Side-chain swaps in a minibinder against RecR

The target is recombination protein RecR: MAYPKALEELVEAFERFPGIGRRTAERLAFHVLRNADGGRLAEAIGRARGETLFCSVCGNLSEGDPCAICSDEGRDRSQLLVVEEPRAVEAVERSGAHGGLYHVLMGSLQPAEGSDSEHLNLGRLVERLREGAVREVILGTDPDAEGEATAMLVLEAVERAGLPVRVTRLARGLPAGSALEYLHRGVLEDALEGRTAVRTRRPDDGS

The starting design is a 77-residue minibinder: MDRLLFIGIILFKAAGRLNPDDPLYQEVRAALQEIAESGEMTPEHEAVLERYRDAVLDGPYGDEAREAVEEEEAAAQ

Modelled complex:
């Protein structure tokens, strides 16, 4: 018996977070106790849980439903960028590179009381595609096993539903500042596959 | 998509998945990556997928895992 009950409960609460072990959980709990902002953390948790919802159309985090992106009539509704989590939407939006809509696959429909669940939004994706406005599904998943698994599920859902949409994925290229001899094989293969013409030689030019 | 592969992917991504530190999690992760890269599923991949499915469904979150598979199968109809 090392800690008061309330402190032990707080440590255990933090320890339930993925990737958080006992030592880190203790450091978080002591920080909360020693710093004046422990009460502000509790309020922030309450506000986030009470004011944040998942967009019923795309699964993104929002304060309104449909979210601001889904409600934006200036967006190209024919292009749907599929991402795994809301933070990918934030990253792409910050870049300004995508003028279409999003679908967030790992968006929870609602934090379930008594249940900590993450749900795939494949059924809603299929329903959105059946509406007929979307012509292209862009796979914005990470180039790793987790992202490839997600991409396979999306492609399967589109194929099973017989939907007349094009499915593409984000191009993979060389990171800025790269040297070829240090790159992973998969990066090199993708970059070579995605190469673009700089000069087009006509067939009758000097053969 | 092969039904075993479909179930495997759902159970790899959804509630009830094994801890990443579990060797079986890493085996199925590697198998899924190989399938994605080659476009082919070998008997060795099938064996890993079957073991992963059984481990997840027999685990402490098996009921949640079954619901996830059922929801995604229904959505794909």
């Amino acid at each position: 018996m090392a800690y008061p009950k309330a402190l032990e409960e707080l440590v255990e609460a933090f320890e339930r977070f993925p990737g958080i072990g006992r030592r880190t959980a203790e450091r978080l709990a002591f920080h909360v106790l020693r710093n004046a902002d422990g009460g502000r953390l509790a309020e922030a948790i309450g506000r986030a849980r009470g004011e944040t919802l998942f967009c019923s159309v795309c699964g993104n985090l929002s304060e309104g439903d449909p979210c601001a992106i889904c409600s934006d009539e200036g967006r190209d509704r024919s292009q749907l960028l599929v991402v795994e989590e809301p933070r990918a939407v934030e990253a792409v939006e910050r870049s300004g590179a995508h003028g279409g809509l999003y679908h967030v696959l790992m968006g929870s429909l609602q934090p379930a009381e008594g249940s900590d669940s993450e749900h795939l939004n494949l059924g809603r994706l299929v329903e959105r595609l059946r509406e007929g406005a979307v012509r292209e599904v862009i796979l914005g998943t990470d180039p790793d096993a987790e992202g490839e698994a997600t991409a396979m599920l999306v492609l399967e859902a589109v194929e099973r539903a017989g939907l007349p949409v094009r499915v593409t994925r984000l191009a993979r290229g060389l990171p800025a500042g790269s040297a070829l001899e240090y790159l992973h094989r998969g990066v090199l293969e993708d970059a070579l596959e995605g190469r673009t013409a700089v000069r087009t030689r006509r067939p009758d030019d000097g053969s | 998509m092969d039904r075993l592969l479909f179930i495997g992917i759902i159970l790899f991504k959804a509630a009830g998945r094994l801890n990443p530190d579990d060797p079986l999690y890493q085996e199925v992760r590697a198998a899924l990556q190989e399938i994605a890269e080659s476009g082919e599923m070998t008997p060795e991949h099938e064996a890993v997928l079957e073991r992963y499915r059984d481990a997840v469904l027999d685990g402490p979150y098996g009921d949640e895992a079954r619901e996830a598979v059922e929801e995604e199968e229904a959505a794909a109809q």

All structures and changes in binding described here are computer predictions, and none has been measured.

1. Is the F12Q+L32F variant expected to keep, gain or lose binding to the target? It is likely to lose binding, and the starting design remains the incumbent, the best so far. F12, in the binder's first helix, rests against the target's E146, while L32, in its second, grazes the target's A149 and M152. The variant cannot be placed reliably. Losing an aromatic surface or crowding position 32 could each be responsible.

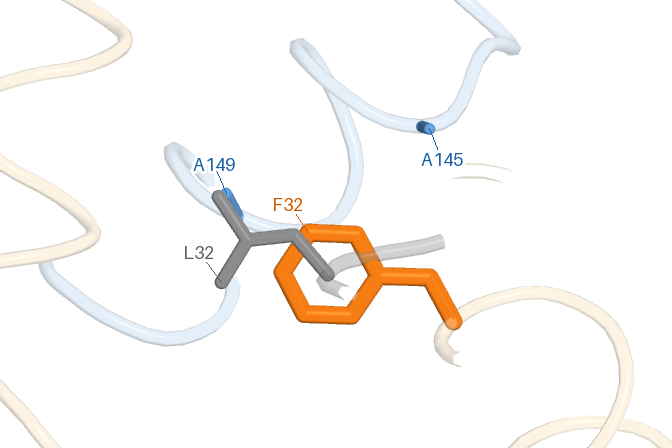
L32F beside the target's A145 and A149, with the old side chain gray, the new one orange and target residues blue. Only one of the repeated predictions is pictured each time, with dashes for its possible hydrogen bonds; the discussion ignores those that don't recur across predictions.

2. Would you expect Y25W+Q33H, both in the binder's second helix, to loosen its hold? Yes, the predicted hold loosens greatly. In the incumbent, Y25 just reaches the target's E146 and Q33 lies against its A145. No dependable pose emerges for the variant, so we can only suspect that a larger or stiffer side chain fits poorly here.

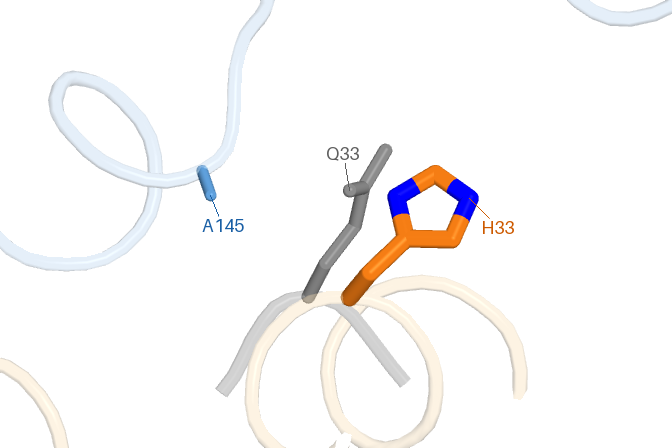
Q33H near the target's A145, with the variant laid onto the earlier design's pose.

3. Is A36R+A76K a gain or a loss for binding, in your view? Seemingly a large loss, by prediction. A36, in the binder's second helix, sits against the target's E148 and M152, and A76, in its fourth, brushes the target's R160. The variant's placement is uncertain. Arginine may be too long for an alanine's space, and lysine would bring a positive charge toward R160.

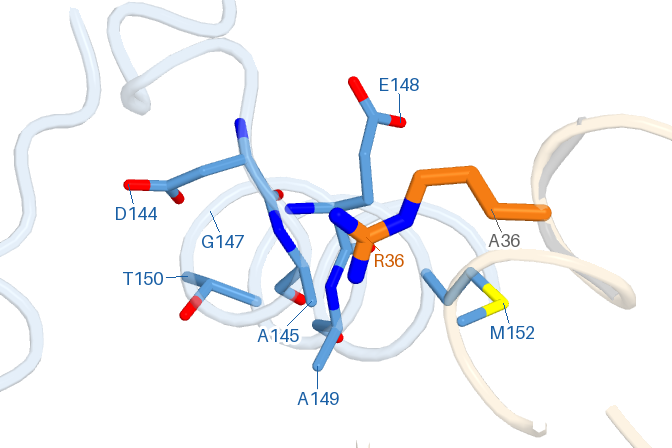
A36R, laid onto the earlier design's pose, among target residues including A145, E148, A149 and M152.

4. Should K13H+Y25F keep, gain or lose binding? It is predicted to lose binding. The binder's K13 forms a salt bridge with the target's E84, hydrogen-bonds to T150 and the backbone of E146, and leans on A149. Histidine is shorter and usually uncharged, so it probably cannot do all this. However, Y25F also removes a hydroxyl near the target's E146, and without a reliable pose the blame stays open.

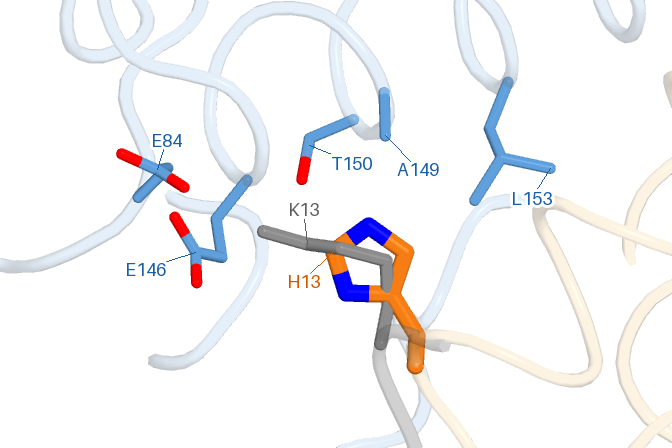
K13H with the target's E84, E146, A149, T150 and L153.

5. Would you expect A76I to loosen the hold? No, it tightens the modelled hold, and this variant becomes the incumbent. Where alanine only skimmed the target's R160, isoleucine nestles against both A157 and R160. This swap stands alone, so it earns the credit. The likely reason is that a larger nonpolar side chain fills space alanine left empty along the target's helix.

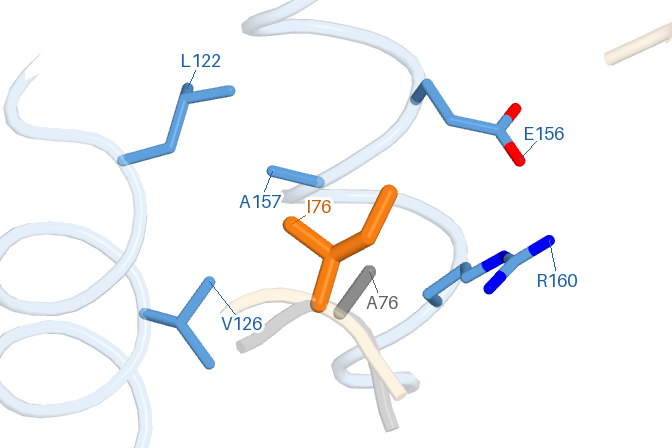
A76I with the target's L122, V126, E156, A157 and R160.

6. Is P60E, in a binder loop, a gain or a loss? The prediction is a large loss. P60 has no lasting contact with the target, and the variant finds no convincing pose, so contacts do not explain this. Proline restricts the backbone, and it may hold the loop in a shape the binder needs.

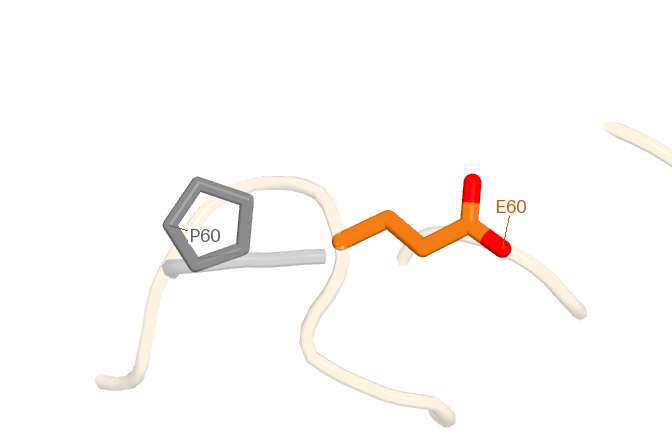
P60E, laid onto the earlier design's pose, with no target residue close enough to draw.

7. Is R17K+I76E likely to keep, gain or lose binding? The model expects it to lose binding. R17, in a binder loop, makes a salt bridge with the target's E118 that lysine does not maintain. E76 pairs with the target's R160, but gives up isoleucine's contact with A157 and lies near the like-charged E156. The binder's E72 also leaves the target's L122. The new salt bridge apparently cannot make up for all this.

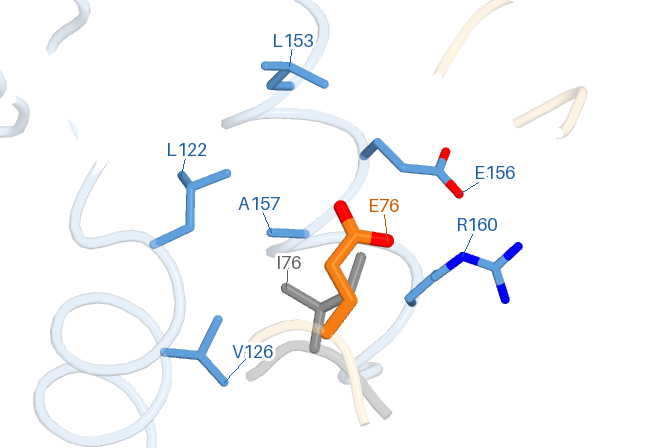
I76E with target residues including E156, A157 and R160.

8. Does I10V+P60E loosen the hold? Yes, the computed hold is far weaker. I10, in the binder's first helix, touches the target's L153, and valine would offer less reach, though the variant's pose is too uncertain to show it. Because P60E was very costly by itself, we learn little about I10V.

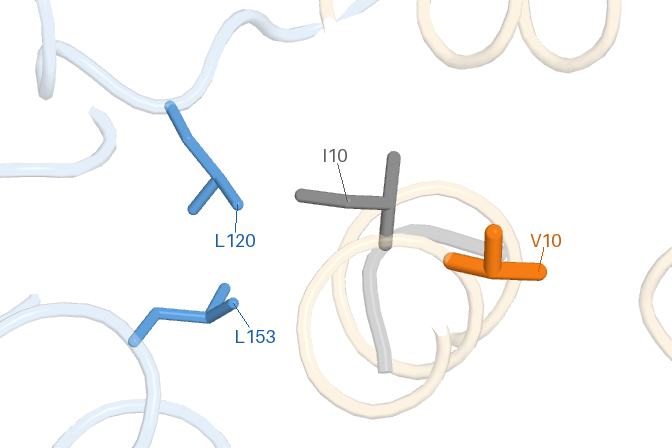
I10V near the target's L120 and L153, laid onto the earlier design's pose.

9. Would you call A14I+N19Q a gain or a loss? It is a predicted gain, and both swaps enter the incumbent. In the binder's first helix, A14 had no regular partner, whereas I14 lightly meets the target's E118. Loop position 19 makes no consistent contact before or after. The binder's R17 also gains a salt bridge with the target's E85. That may help, but neither swap can claim it alone.

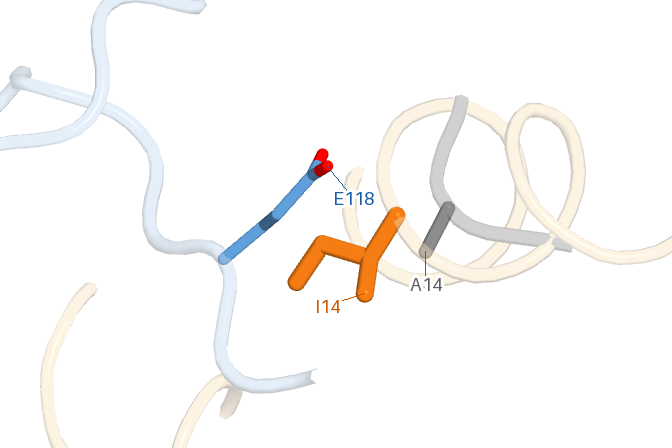
A14I beside the target's E118.

10. Will R29I+E72R keep, gain or lose binding? It is expected to lose a great deal. R29, in the binder's second helix, lies across the target's A145 and E146 and forms a salt bridge with the latter, which isoleucine cannot do. E72, in the fourth helix, rests on the target's L120 and hydrogen-bonds to its backbone. Both sites change at once, and no trustworthy pose shows which matters more.

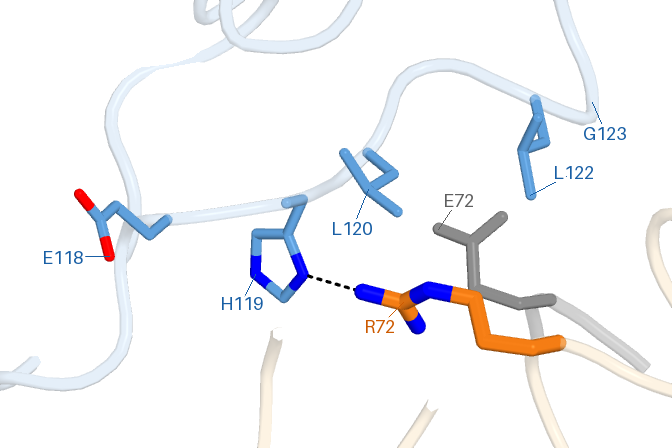
E72R with target residues including E118, L120 and L122.

11. Would you expect R29Y+Q33K to loosen the hold? Yes, the predicted hold loosens sharply. Y29 still touches the target's A145 but lacks the salt bridge to E146. K33 loses glutamine's hydrogen bond to the A145 backbone and only grazes the target's G186 and D190. The binder's I76 also leaves the target's A157. New contacts from the binder's K13 and A36 seem a poor exchange.

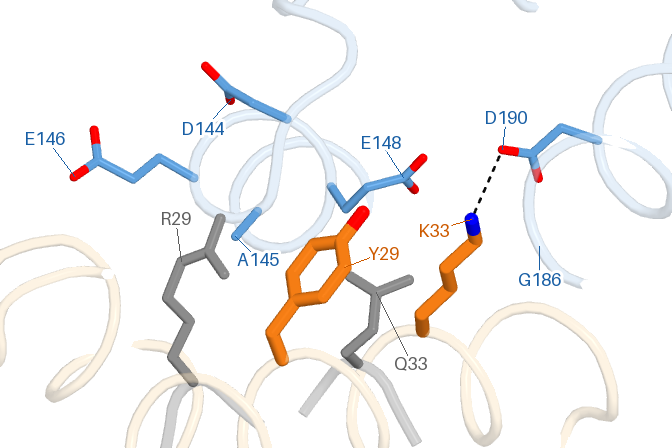
R29Y+Q33K with target residues including A145, E146, G186 and D190.

12. Is I14M+I76T a gain or a loss? Seemingly a heavy loss in the model. M14 drops the light touch on the target's E118. I76 reached the target's L122, A157 and R160, but the smaller, more polar threonine keeps only L122. The pose shifts, breaking the binder's R17 salt bridge to E85 and its Y25 hydrogen bond to E146. Weaker anchoring at either swapped position could explain the movement.

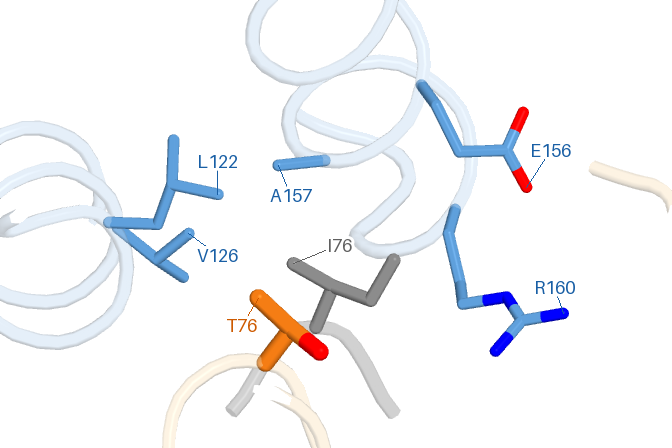
I76T with the target's L122, V126, E156, A157 and R160.

13. Is A36V+I76M expected to keep, gain or lose binding? Likely to lose it. V36 meets the target's E148 just as alanine did. M76 lies against the target's E156 and A157 but lets go of L122 and R160, while the binder's E64 picks up the target's S117. Position 76 may need isoleucine's branched shape as well as nonpolar character, although the valine could share the blame.

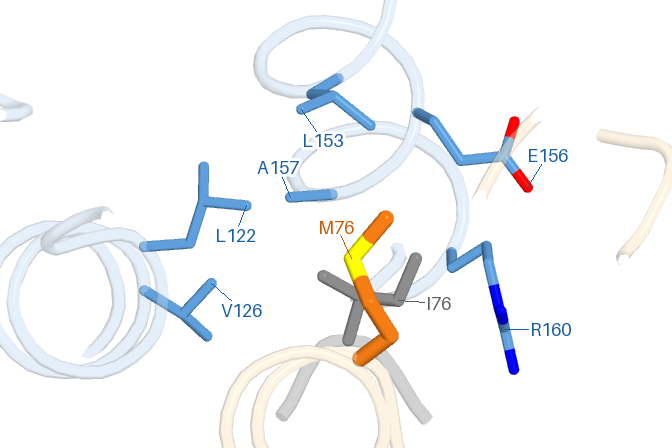
I76M with target residues including L122, E156, A157 and R160.

14. Would L32I+E72I loosen the hold? No, it is predicted to tighten it, and both swaps carry forward. I32 settles against the target's A149, which leucine only brushed. I72 gives up a hydrogen bond to the backbone of the target's L120 but stays against that residue, a natural nonpolar partner. The binder's F6, K13 and I76 gain contacts with E156, A149 and V126 respectively, suggesting a closer fit overall.

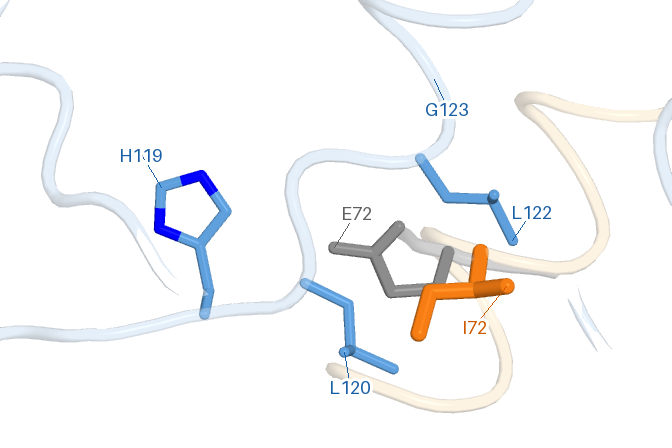
E72I with the target's H119, L120, L122 and G123.

15. Is I10N+R17Q a gain or a loss, in your view? A loss, as computed. N10 still meets the target's L153, but now sets a polar group against leucine. Uncharged Q17 loses the salt bridge to the target's E118 and just brushes E146. The binder's I72 and I76 part from L120 and V126. Its E37 gains a hydrogen bond to the G186 backbone and its E73 a salt bridge with R160, apparently too little compensation.

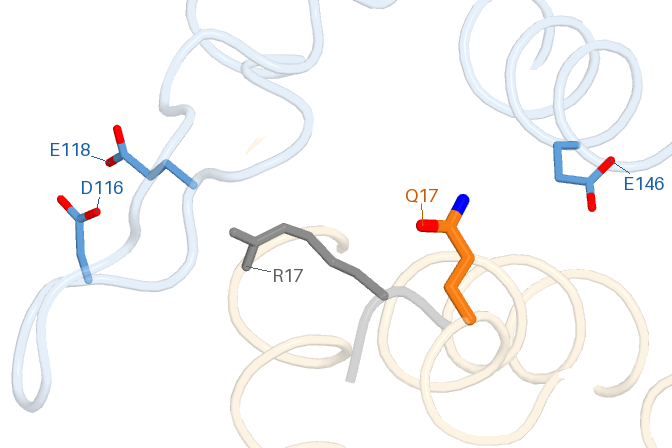
R17Q with the target's D116, E118 and E146.

16. Should I9L+L18P keep, gain or lose binding? It is predicted to gain, and becomes the incumbent. L9, in the binder's first helix, covers the target's A149, M152 and L153 as isoleucine did, and loop position 18 has no stable partner either way. The contacts therefore leave the gain unexplained. Leucine generally favors helices and proline can stiffen a loop, so either might steady the binder.

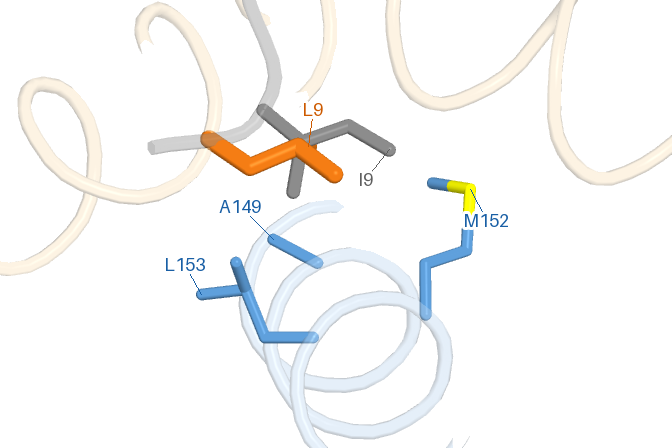
I9L with the target's A149, M152 and L153.

17. Would you expect M1I+Y61Q to loosen the hold? No, the predicted hold is about the same, and the incumbent stays. At the binder's N-terminus, I1 keeps methionine's contact and backbone hydrogen bond with the target's E156 but loses M152. In a binder loop, Q61 gives up tyrosine's contact and hydrogen bond with the target's D116. Those interactions may be dispensable, or offset as the binder's I10 reaches the target's L120.

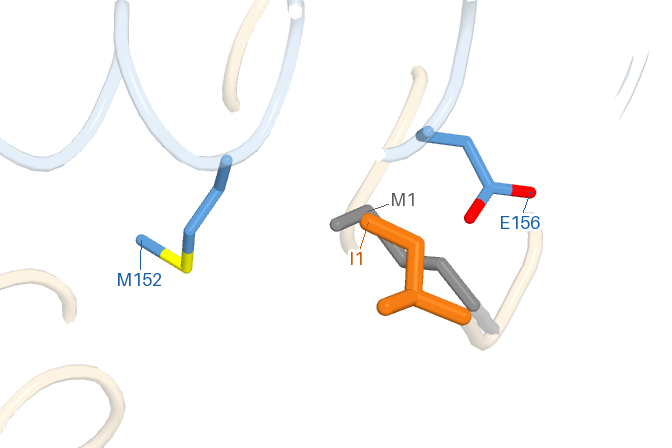
M1I with the target's M152 and E156.

18. Is R29H+E64L a gain or a loss? The model points to a large loss. H29 keeps neither arginine's salt bridge with the target's E146 nor its contact with A145, and the binder's Q33 loses its hydrogen bond to the A145 backbone. L64, in the fourth helix, forfeits only a faint touch on the target's S117. That makes R29H the likelier cause, though it is not tested alone.

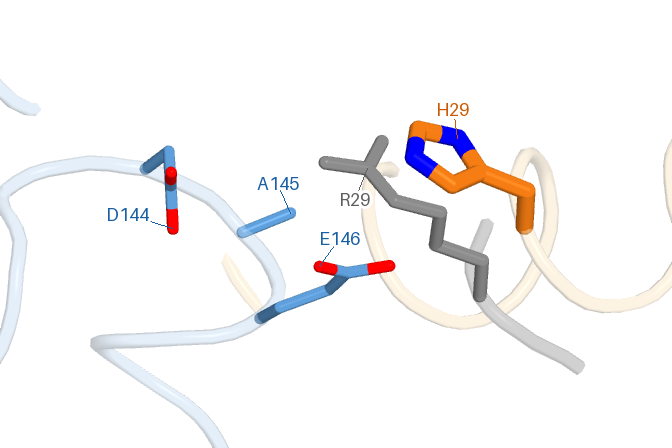
R29H with the target's D144, A145 and E146.

The best design overall is variant 16, which carries I9L+A14I+L18P+N19Q+L32I+E72I+I76I's parent swap A76I, seven changes in all. It is predicted to bind far better than the start, and its interface is modelled with confidence.

Its sequence is: MDRLLFIGLILFKIAGRPQPDDPLYQEVRAAIQEIAESGEMTPEHEAVLERYRDAVLDGPYGDEAREAVEEIEAAIQ

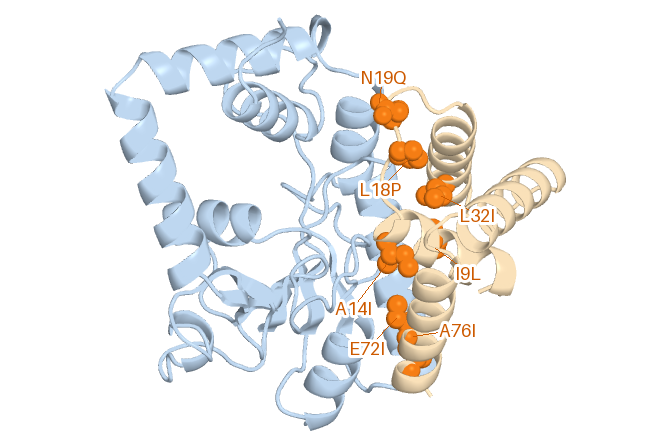
The final complex, with the target pale blue, the binder pale orange and the side chains that differ from the start as orange spheres.

The predictions favor a binder that covers the target's helix from A145 to R160 with nonpolar side chains. The binder's L9 lies over A149, M152 and L153, with F6, F12, I32 and the small A36 along the same stretch. Isoleucine at binder positions 14, 72 and 76 extends this coverage to the target's L120, L122, V126 and A157. The evidence is clearest at 76, where isoleucine alone improves on alanine, and variants carrying glutamate, threonine or methionine all fall behind it.

They also favor long, positive side chains facing the target's glutamates: K13 toward E84, R29 toward E146 and R17 near E118, although that last salt bridge is not a steady feature of the final model. The binder's Y25 and Q33 add hydrogen bonds to E146 and the A145 backbone. Every variant replacing one of these residues is predicted to bind less well, though always with a second swap present.

On the same paired evidence, the predictions discourage extra bulk at binder position 36 and polar replacements at 10 and 12. They argue most directly against P60E, a reminder that a residue with no steady target contact can still matter.